# Mutating a nanobody against a peroxiredoxin

The target is a peroxiredoxin from Microbacteriaceae: MQARTTPIAPGDTVPRFELTRPDDAPVELRELLDADRTLLYFMRTPTCPVCHAHLRQMERTEVEDVALAERLVVIVPGDAQDTANVAARHPLLSGRIVGSLDAHAAVGLFVRAGLQQSGSFVVDQSGTVLTARTATVPVNAYREAEAIGCLTAAGRGNIPTQ

The starting nanobody, numbered sequentially along its chain: QVQLVESGGGLVQPGGSLRLSCAASRSLSDFYNMGWYRQAPGKERESVASHLSPSHIYYADSVKGRFTISRDNAKNTVYLQMNSLKPEDTAVYYCTTFDRPRYKPSWGQGTQVTVSS

Predicted structure:
Amino acid sequence: MQARTTPIAPGDTVPRFELTRPDDAPVELRELLDADRTLLYFMRTPTCPVCHAHLRQMERTEVEDVALAERLVVIVPGDAQDTANVAARHPLLSGRIVGSLDAHAAVGLFVRAGLQQSGSFVVDQSGTVLTARTATVPVNAYREAEAIGCLTAAGRGNIPTQ
Amino acid sequence: QVQLVESGGGLVQPGGSLRLSCAASRSLSDFYNMGWYRQAPGKERESVASHLSPSHIYYADSVKGRFTISRDNAKNTVYLQMNSLKPEDTAVYYCTTFDRPRYKPSWGQGTQVTVSS
């Protein structure tokens, strides 16, 4: 694990960190990057209501567009039990929900004033960051139009500013 | 690849009970998250209940205390016991499970539940 002083940004490569499945089996991030682009969603806490609202929004997107779950990784800041609790609440995403005790710090999502930062990052198959959204207030951690736009854009490194 | 077949829906009066079944085409593991979603006319599909393991079970607030999800691994089947049914429980109920080889959910065709006097 490598400590960071700033969040990862477009052009950076997502660093190595430990990931575990809800059943405590280890997994490497690259095993989950089969799609051309993947959204990495970092929850603030396993019980955060706003974060769960984002996951429900993603589940609605999956029902309407069957491709989202295979282009999504949800990272729970917690142990296997925390991860299993999140996965149980979101069965449409449960195979894409993983836990880590070090991933948030590794990508530069810090604890400020006792509050864990959260965020959304779209990466390519090599783990290169294409978009980065970090948030101290969890409502700002996910923007559906931004995320879906980047996930569906072929060959673009940067999404046009609007 | 998992195929899911729902059954047990039907017409029932308010206060009645139904038991939905979802048969899976292959053996289920201990950590195969099985879920029930429902969709009422003109509404979005919503999560009702899910069973990852005996210690990790979820219920929506609207059904907590009335519905019970369970599974029988020997029969490759998950159940939703629905008690004290209300007209607002009227919906198509869908079974889903995670398809581990493809890292995405599998869906059944749905079974209609109608609660009407």

All structures and effects described here come from computational prediction, not measurement, and real binding may differ.

1. What do N33S and Y103R do together? The nanobody's Asn33, in CDR1, hydrogen-bonds to the backbone of target Ala87 and touches Pro91 and Ser94. Its Tyr103, in CDR3, hydrogen-bonds to target Arg21 and rests against Leu32. Result: The pair is predicted to improve binding greatly, and this mutant becomes the incumbent, the design to beat. Ser33 hydrogen-bonds to target Ser94 and the Pro91 backbone. Arg103 forms a salt bridge with target Asp34 and bonds to the Glu31 backbone, despite lying near the like-charged Arg96. Either mutation could be responsible.

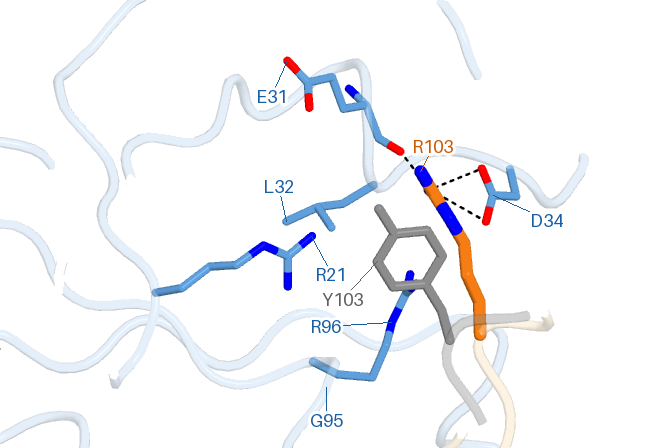
Y103R near target Arg21, Glu31, Asp34 and Arg96, with the old side chain gray, the new one orange and target residues blue. Each close-up shows one of several predicted models, with close polar atoms joined by dashes; the discussion ignores those that don't recur across predictions.

2. How does F98N fare? Phe98, in CDR3, lies against target Leu92, Leu93, Gly95 and Arg96. Result: The mutant is a far poorer predicted binder, with no reliable placement on the target. A small polar amide probably cannot replace the broad nonpolar face that the ring offers this stretch.

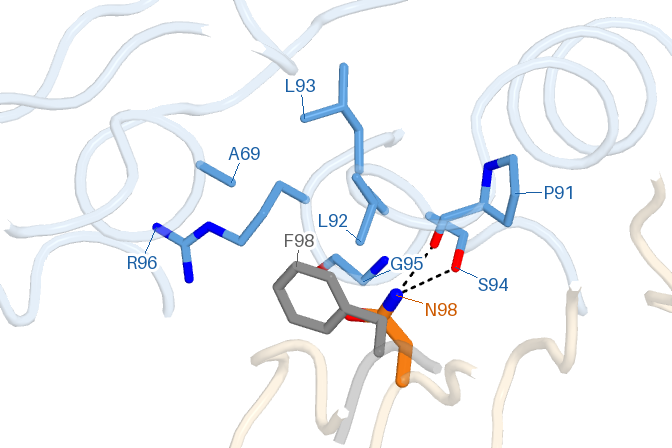
F98N beside target Leu92, Leu93, Gly95 and Arg96.

3. What about Y58L with R103S? Tyr58, in CDR2, contacts target Ala88 and Arg89, while Arg103 pairs with target Asp34. Result: Binding is expected to be much weaker, and no convincing complex emerges. Serine cannot make the salt bridge and leucine lacks the flat ring, so either loss could matter.

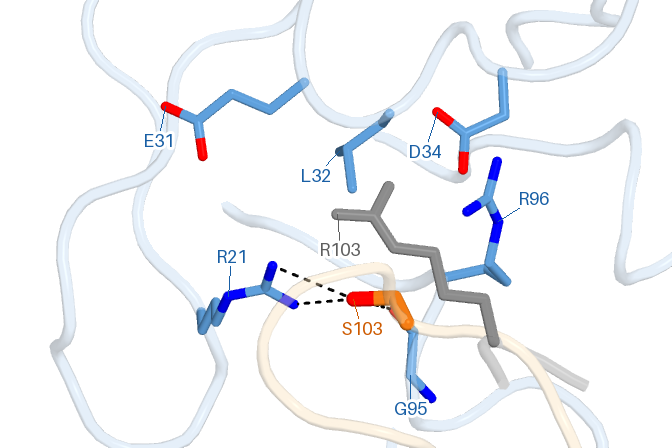
R103S with target Glu31, Asp34 and Arg96.

4. What happens with Y32D and P105I? Tyr32, in CDR1, hydrogen-bonds to target Arg21 and touches Ser94 and Gly95. Pro105, in CDR3, sits against target Ala67 and Ala69. Result: The combination is predicted to impair binding. Asp32 stays by Ser94 and Gly95 but loses Arg21, and Ile105 contacts target Leu92 in place of the alanines. The nanobody's Phe98 also loses Leu92, suggesting a less favorable seating of CDR3.

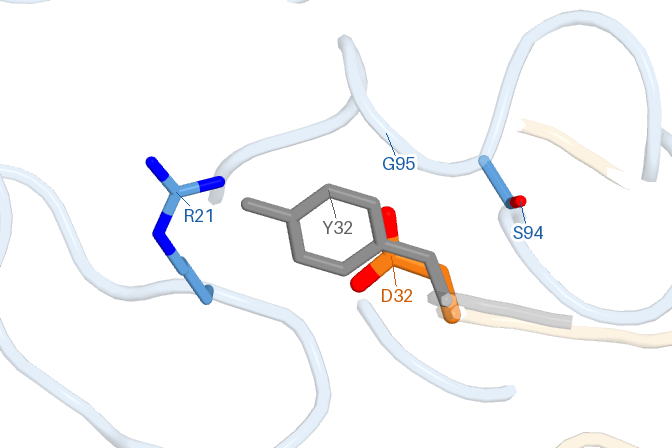
Y32D near target Arg21, Ser94 and Gly95.

5. How do L52M and Y58Q affect CDR2? Leu52 touches target Ala84 and Ala87, and Tyr58 lies along target Ala88 and Arg89. Result: The pair is predicted to be roughly neutral, so the incumbent stays. Met52 reaches target Pro22, Ala84 and Ala88, while Gln58 keeps only Arg89. Methionine may compensate by covering the alanine that position 58 gives up.

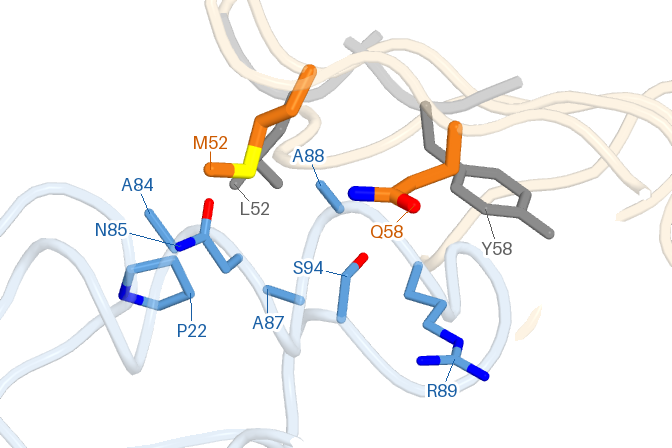
L52M and Y58Q with target Pro22, Ala84, Ala87, Ala88 and Arg89.

6. What comes of L52P plus F98E? Leu52 meets target Ala84 and Ala87, and Phe98 covers target Leu92, Leu93, Gly95 and Arg96. Result: These mutations are expected to hurt badly, leaving the binding mode uncertain. Glutamate brings a charge to a largely nonpolar contact, and proline may distort CDR2; their effects cannot be separated.

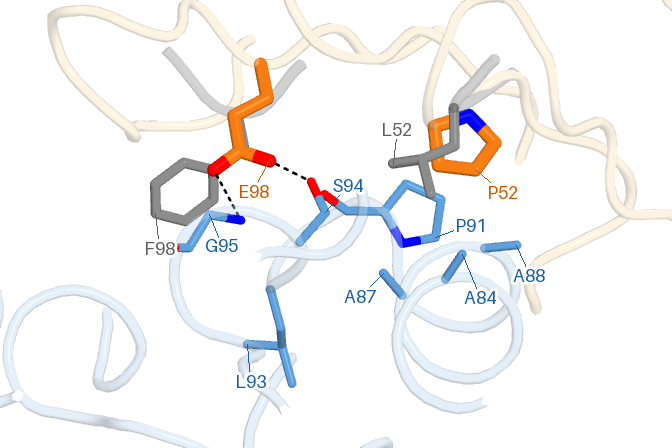
F98E and L52P near target Ala84, Ala87, Leu93 and Gly95.

7. What if Y32I accompanies R103Y? Tyr32 contacts target Arg21, Ser94 and Gly95, and Arg103 engages target Glu31 and Asp34. Result: This mutant is expected to be a weaker binder. Ile32 touches only Ser94. The restored Tyr103 hydrogen-bonds to target Arg21 and contacts Leu32 and Gly95, but the salt bridge is gone. That is a plausible cost, although isoleucine may contribute.

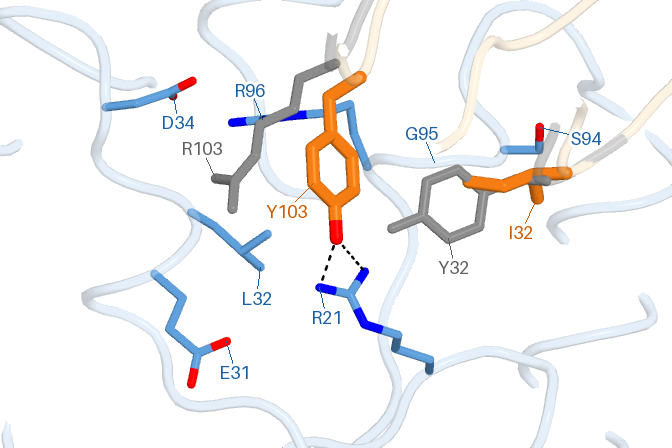
R103Y and Y32I with target Arg21, Glu31, Leu32, Asp34 and Ser94.

8. What does Y32N do alone? Tyr32 again starts with a hydrogen bond to target Arg21 and contacts with Ser94 and Gly95. Result: The mutant is a better predicted binder and takes over as the incumbent. Asn32 only grazes Ser94 and Gly95, so its own contacts do not explain the gain. The nanobody shifts: its Phe98 picks up target Ala67, Ala69 and Glu70 and leaves Leu92. Removing the bulky ring may permit a better overall fit, though the earlier aspartate and isoleucine, each paired with another mutation, showed no such benefit.

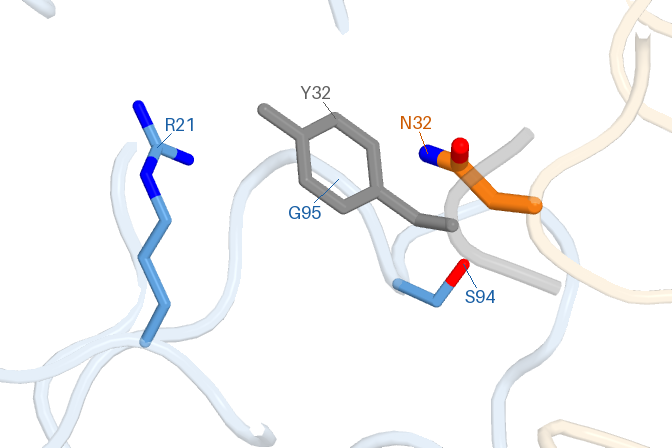
Y32N beside target Arg21, Ser94 and Gly95.

9. How does S33I combine with T96F? Ser33 now touches target Pro91, and Thr96, in CDR3, touches target Leu92. Result: The combination is predicted to be strongly deleterious. Ile33 contacts Pro91 and Ser94, Phe96 meets Pro91 in place of Leu92, and the nanobody's Phe98 loses target Ala67, Ala69 and Glu70. Extra bulk on either side of Pro91 may disturb the fit.

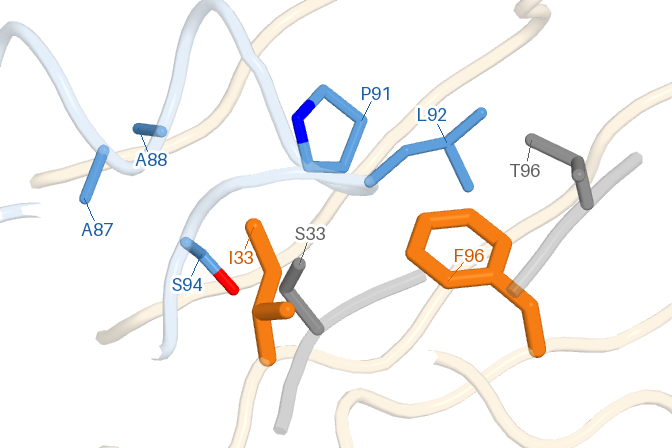
S33I and T96F around target Pro91, Leu92 and Ser94.

10. What is the effect of S50G and I57T? In CDR2, Ser50 hydrogen-bonds to the backbone of target Ala88 and touches Pro91, while Ile57 only brushes Ala88. Result: The pair is expected to help, and both mutations pass into a new incumbent. Neither new residue makes much contact. However, the nanobody's Ser33 now bonds to the Ala88 backbone, and its Asn32 settles against target Ser94 and Gly95. Glycine may make room for CDR1 to engage, though threonine could share the credit.

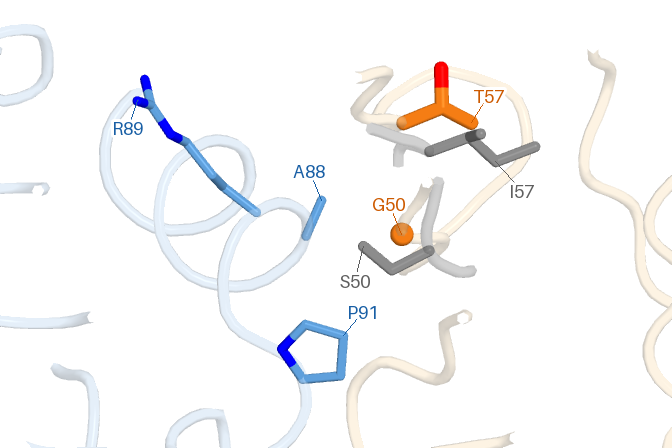
S50G and I57T near target Ala88, Arg89 and Pro91.

11. What follows from G50S with Y58N? Gly50 makes only glancing contact with target Ala88 and Pro91, and Tyr58 leans on target Arg89. Result: A much weaker binder is expected. Ser50 recovers its bond to the Ala88 backbone and Asn58 still touches Arg89, but the nanobody's Ser33 loses its bond to the target Ala87 backbone. The cost could lie there, in the missing ring, or both.

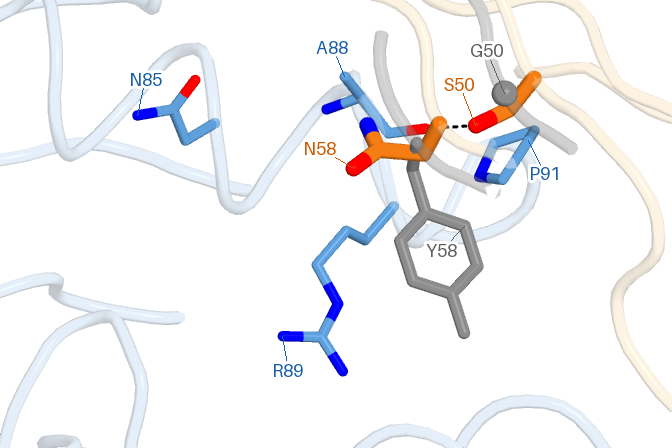
Y58N and G50S with target Ala88, Arg89 and Pro91.

12. What does S33N do by itself? Ser33 hydrogen-bonds to the backbone of target Ala87 and Ala88, touches Pro91, and bonds to Ser94 through its own backbone. Result: Returning to asparagine is predicted to impair binding severely. Asn33 keeps the Ala87 bond but merely touches Ala88 and Ser94, and the neighboring Asn32 loses target Ser94 and Gly95. Serine's short hydroxyl side chain seems to suit this backbone better, hinting that N33S contributed to the first mutant's gain.

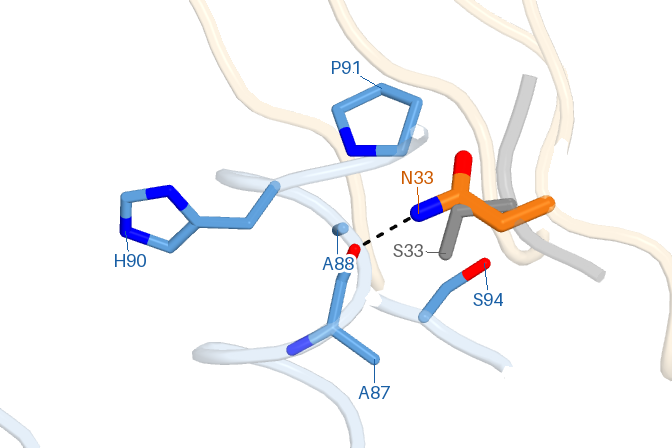
S33N among target Ala87, Ala88, Pro91 and Ser94.

13. What about Y58D with F98L? Tyr58 contacts target Arg89. Phe98 makes a backbone-to-backbone hydrogen bond with target Pro91 and covers Leu92, Leu93, Gly95 and Arg96. Result: The mutant is a far poorer predicted binder and cannot be placed with confidence. Aspartate could in principle pair with arginine, and leucine remains hydrophobic, but together they apparently cannot substitute for the aromatic rings.

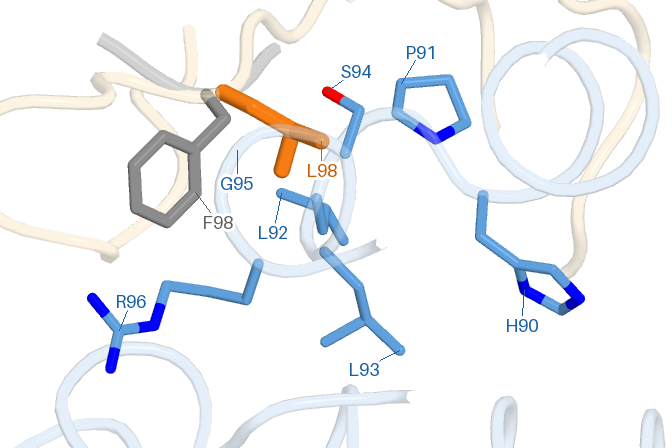
F98L, laid onto the incumbent's pose, with target Pro91, Leu92, Leu93, Gly95 and Arg96.

14. How do S33N and Y58E behave together? Ser33 bonds to target Ala87, Ala88 and Ser94, and Tyr58 rests on target Arg89. Result: They are predicted to be highly deleterious, with no dependable bound arrangement. S33N was already costly alone, so this says little about glutamate, except that an acid near Arg89 does not rescue the mutant.

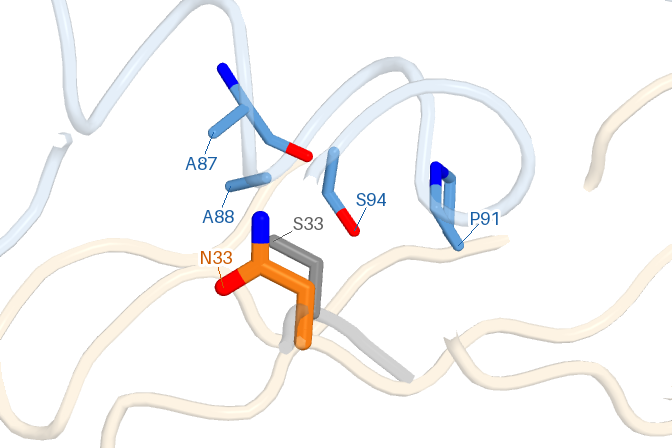
S33N, laid onto the incumbent's pose, with target Ala87, Ala88, Pro91 and Ser94.

15. What does S33M do? Ser33 sits against target Pro91, hydrogen-bonded to Ala87, Ala88 and Ser94. Result: Methionine is expected to hurt. It touches the same residues without the hydrogen bonds, and the nanobody's Leu52 loses target Ala84 and Ala88. The penalty is milder than asparagine's, so size alone is not the explanation; a flexible chain may be easier to accommodate.

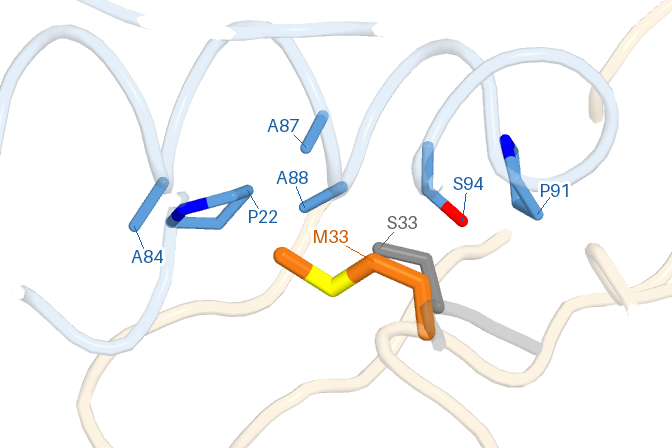
S33M near target Ala84, Ala87, Ala88, Pro91 and Ser94.

16. What happens with G35F and T97Y? Gly35, in CDR1, hardly reaches target Pro91, and Thr97, in CDR3, only skims target Pro91 and Leu92. Result: The pair is predicted to impair binding greatly, and no credible complex forms in the prediction. Light contact need not mean free space: the rings may crowd the interface or the nanobody's own fold.

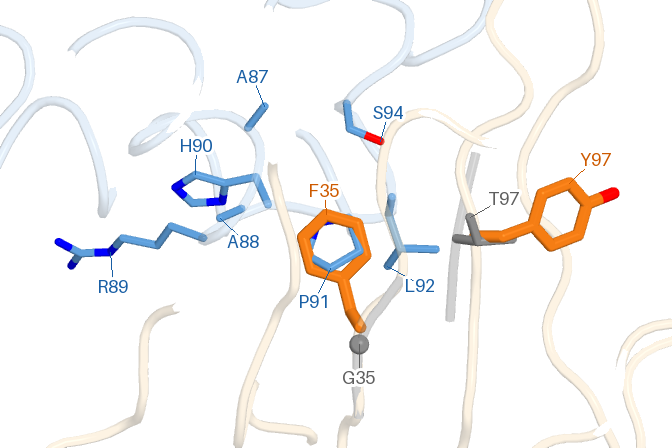
G35F and T97Y, laid onto the incumbent's pose, near target Pro91 and Leu92.

17. What does Y58L do on its own? Tyr58 lies against target Arg89. Result: The mutant is expected to be a much weaker binder, with its position on the target unresolved. A flat ring probably suits arginine's side chain better than branched leucine does. Glutamine was tolerated alongside L52M in an earlier incumbent, so an aromatic may not be the only option.

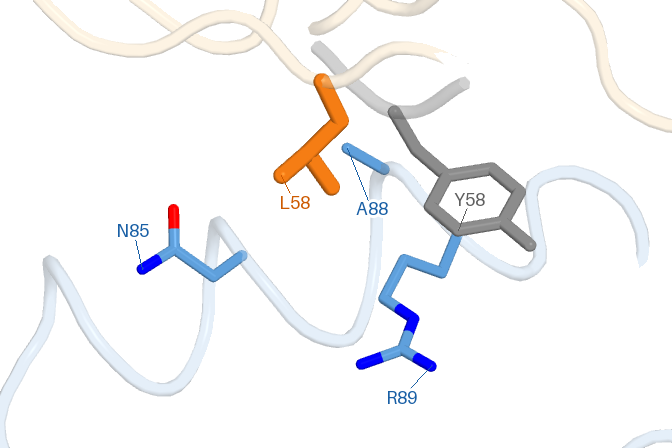
Y58L beside target Asn85, Ala88 and Arg89.

The best design is mutant 10, a far better predicted binder than the start, with a confidently modelled interface. It carries Y32N, N33S, S50G, I57T and Y103R: QVQLVESGGGLVQPGGSLRLSCAASRSLSDFNSMGWYRQAPGKERESVAGHLSPSHTYYADSVKGRFTISRDNAKNTVYLQMNSLKPEDTAVYYCTTFDRPRRKPSWGQGTQVTVSS

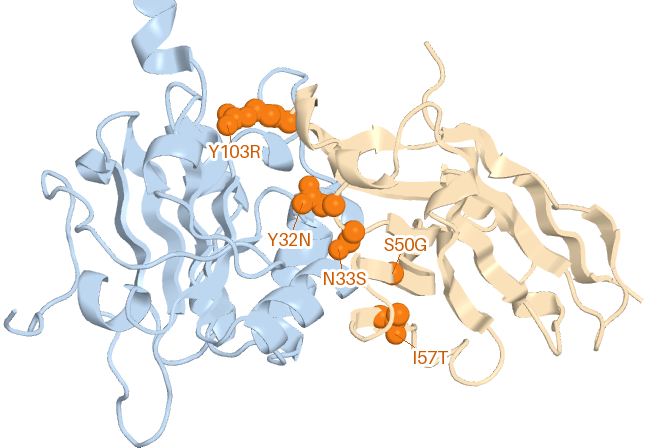
The whole final complex, with the target pale blue, the nanobody pale orange and side chains that differ from the start as orange spheres.

What does this target want from a binder? The predictions favor a close fit along its stretch from Ala84 to Arg96. The clearest preferences, each supported by a single mutation, are for serine at nanobody position 33 to hydrogen-bond with the target's Ala87 and Ala88 backbone, phenylalanine at 98 to cover Leu92, Leu93, Gly95 and Arg96, tyrosine at 58 against Arg89, and asparagine over tyrosine at 32, beside Ser94 and Gly95.

On evidence from paired mutations, they also favor arginine at 103 for a salt bridge with target Asp34, glycine at 50 together with threonine at 57, and a nonpolar leucine or methionine at 52 against target Ala84 and Ala88. Around these, the nanobody's Tyr37, Thr96, Pro105 and Trp107 contact target Leu92, and Tyr37 also hydrogen-bonds to Glu59.

The predictions argue against replacing Ser33 with larger residues, trading the ring at 98 for a polar group, or putting leucine at 58. Mutants with an acid at 58, or with bulky rings at 35, 96 or 97 near target Pro91, also fare badly, though always in combination with another change.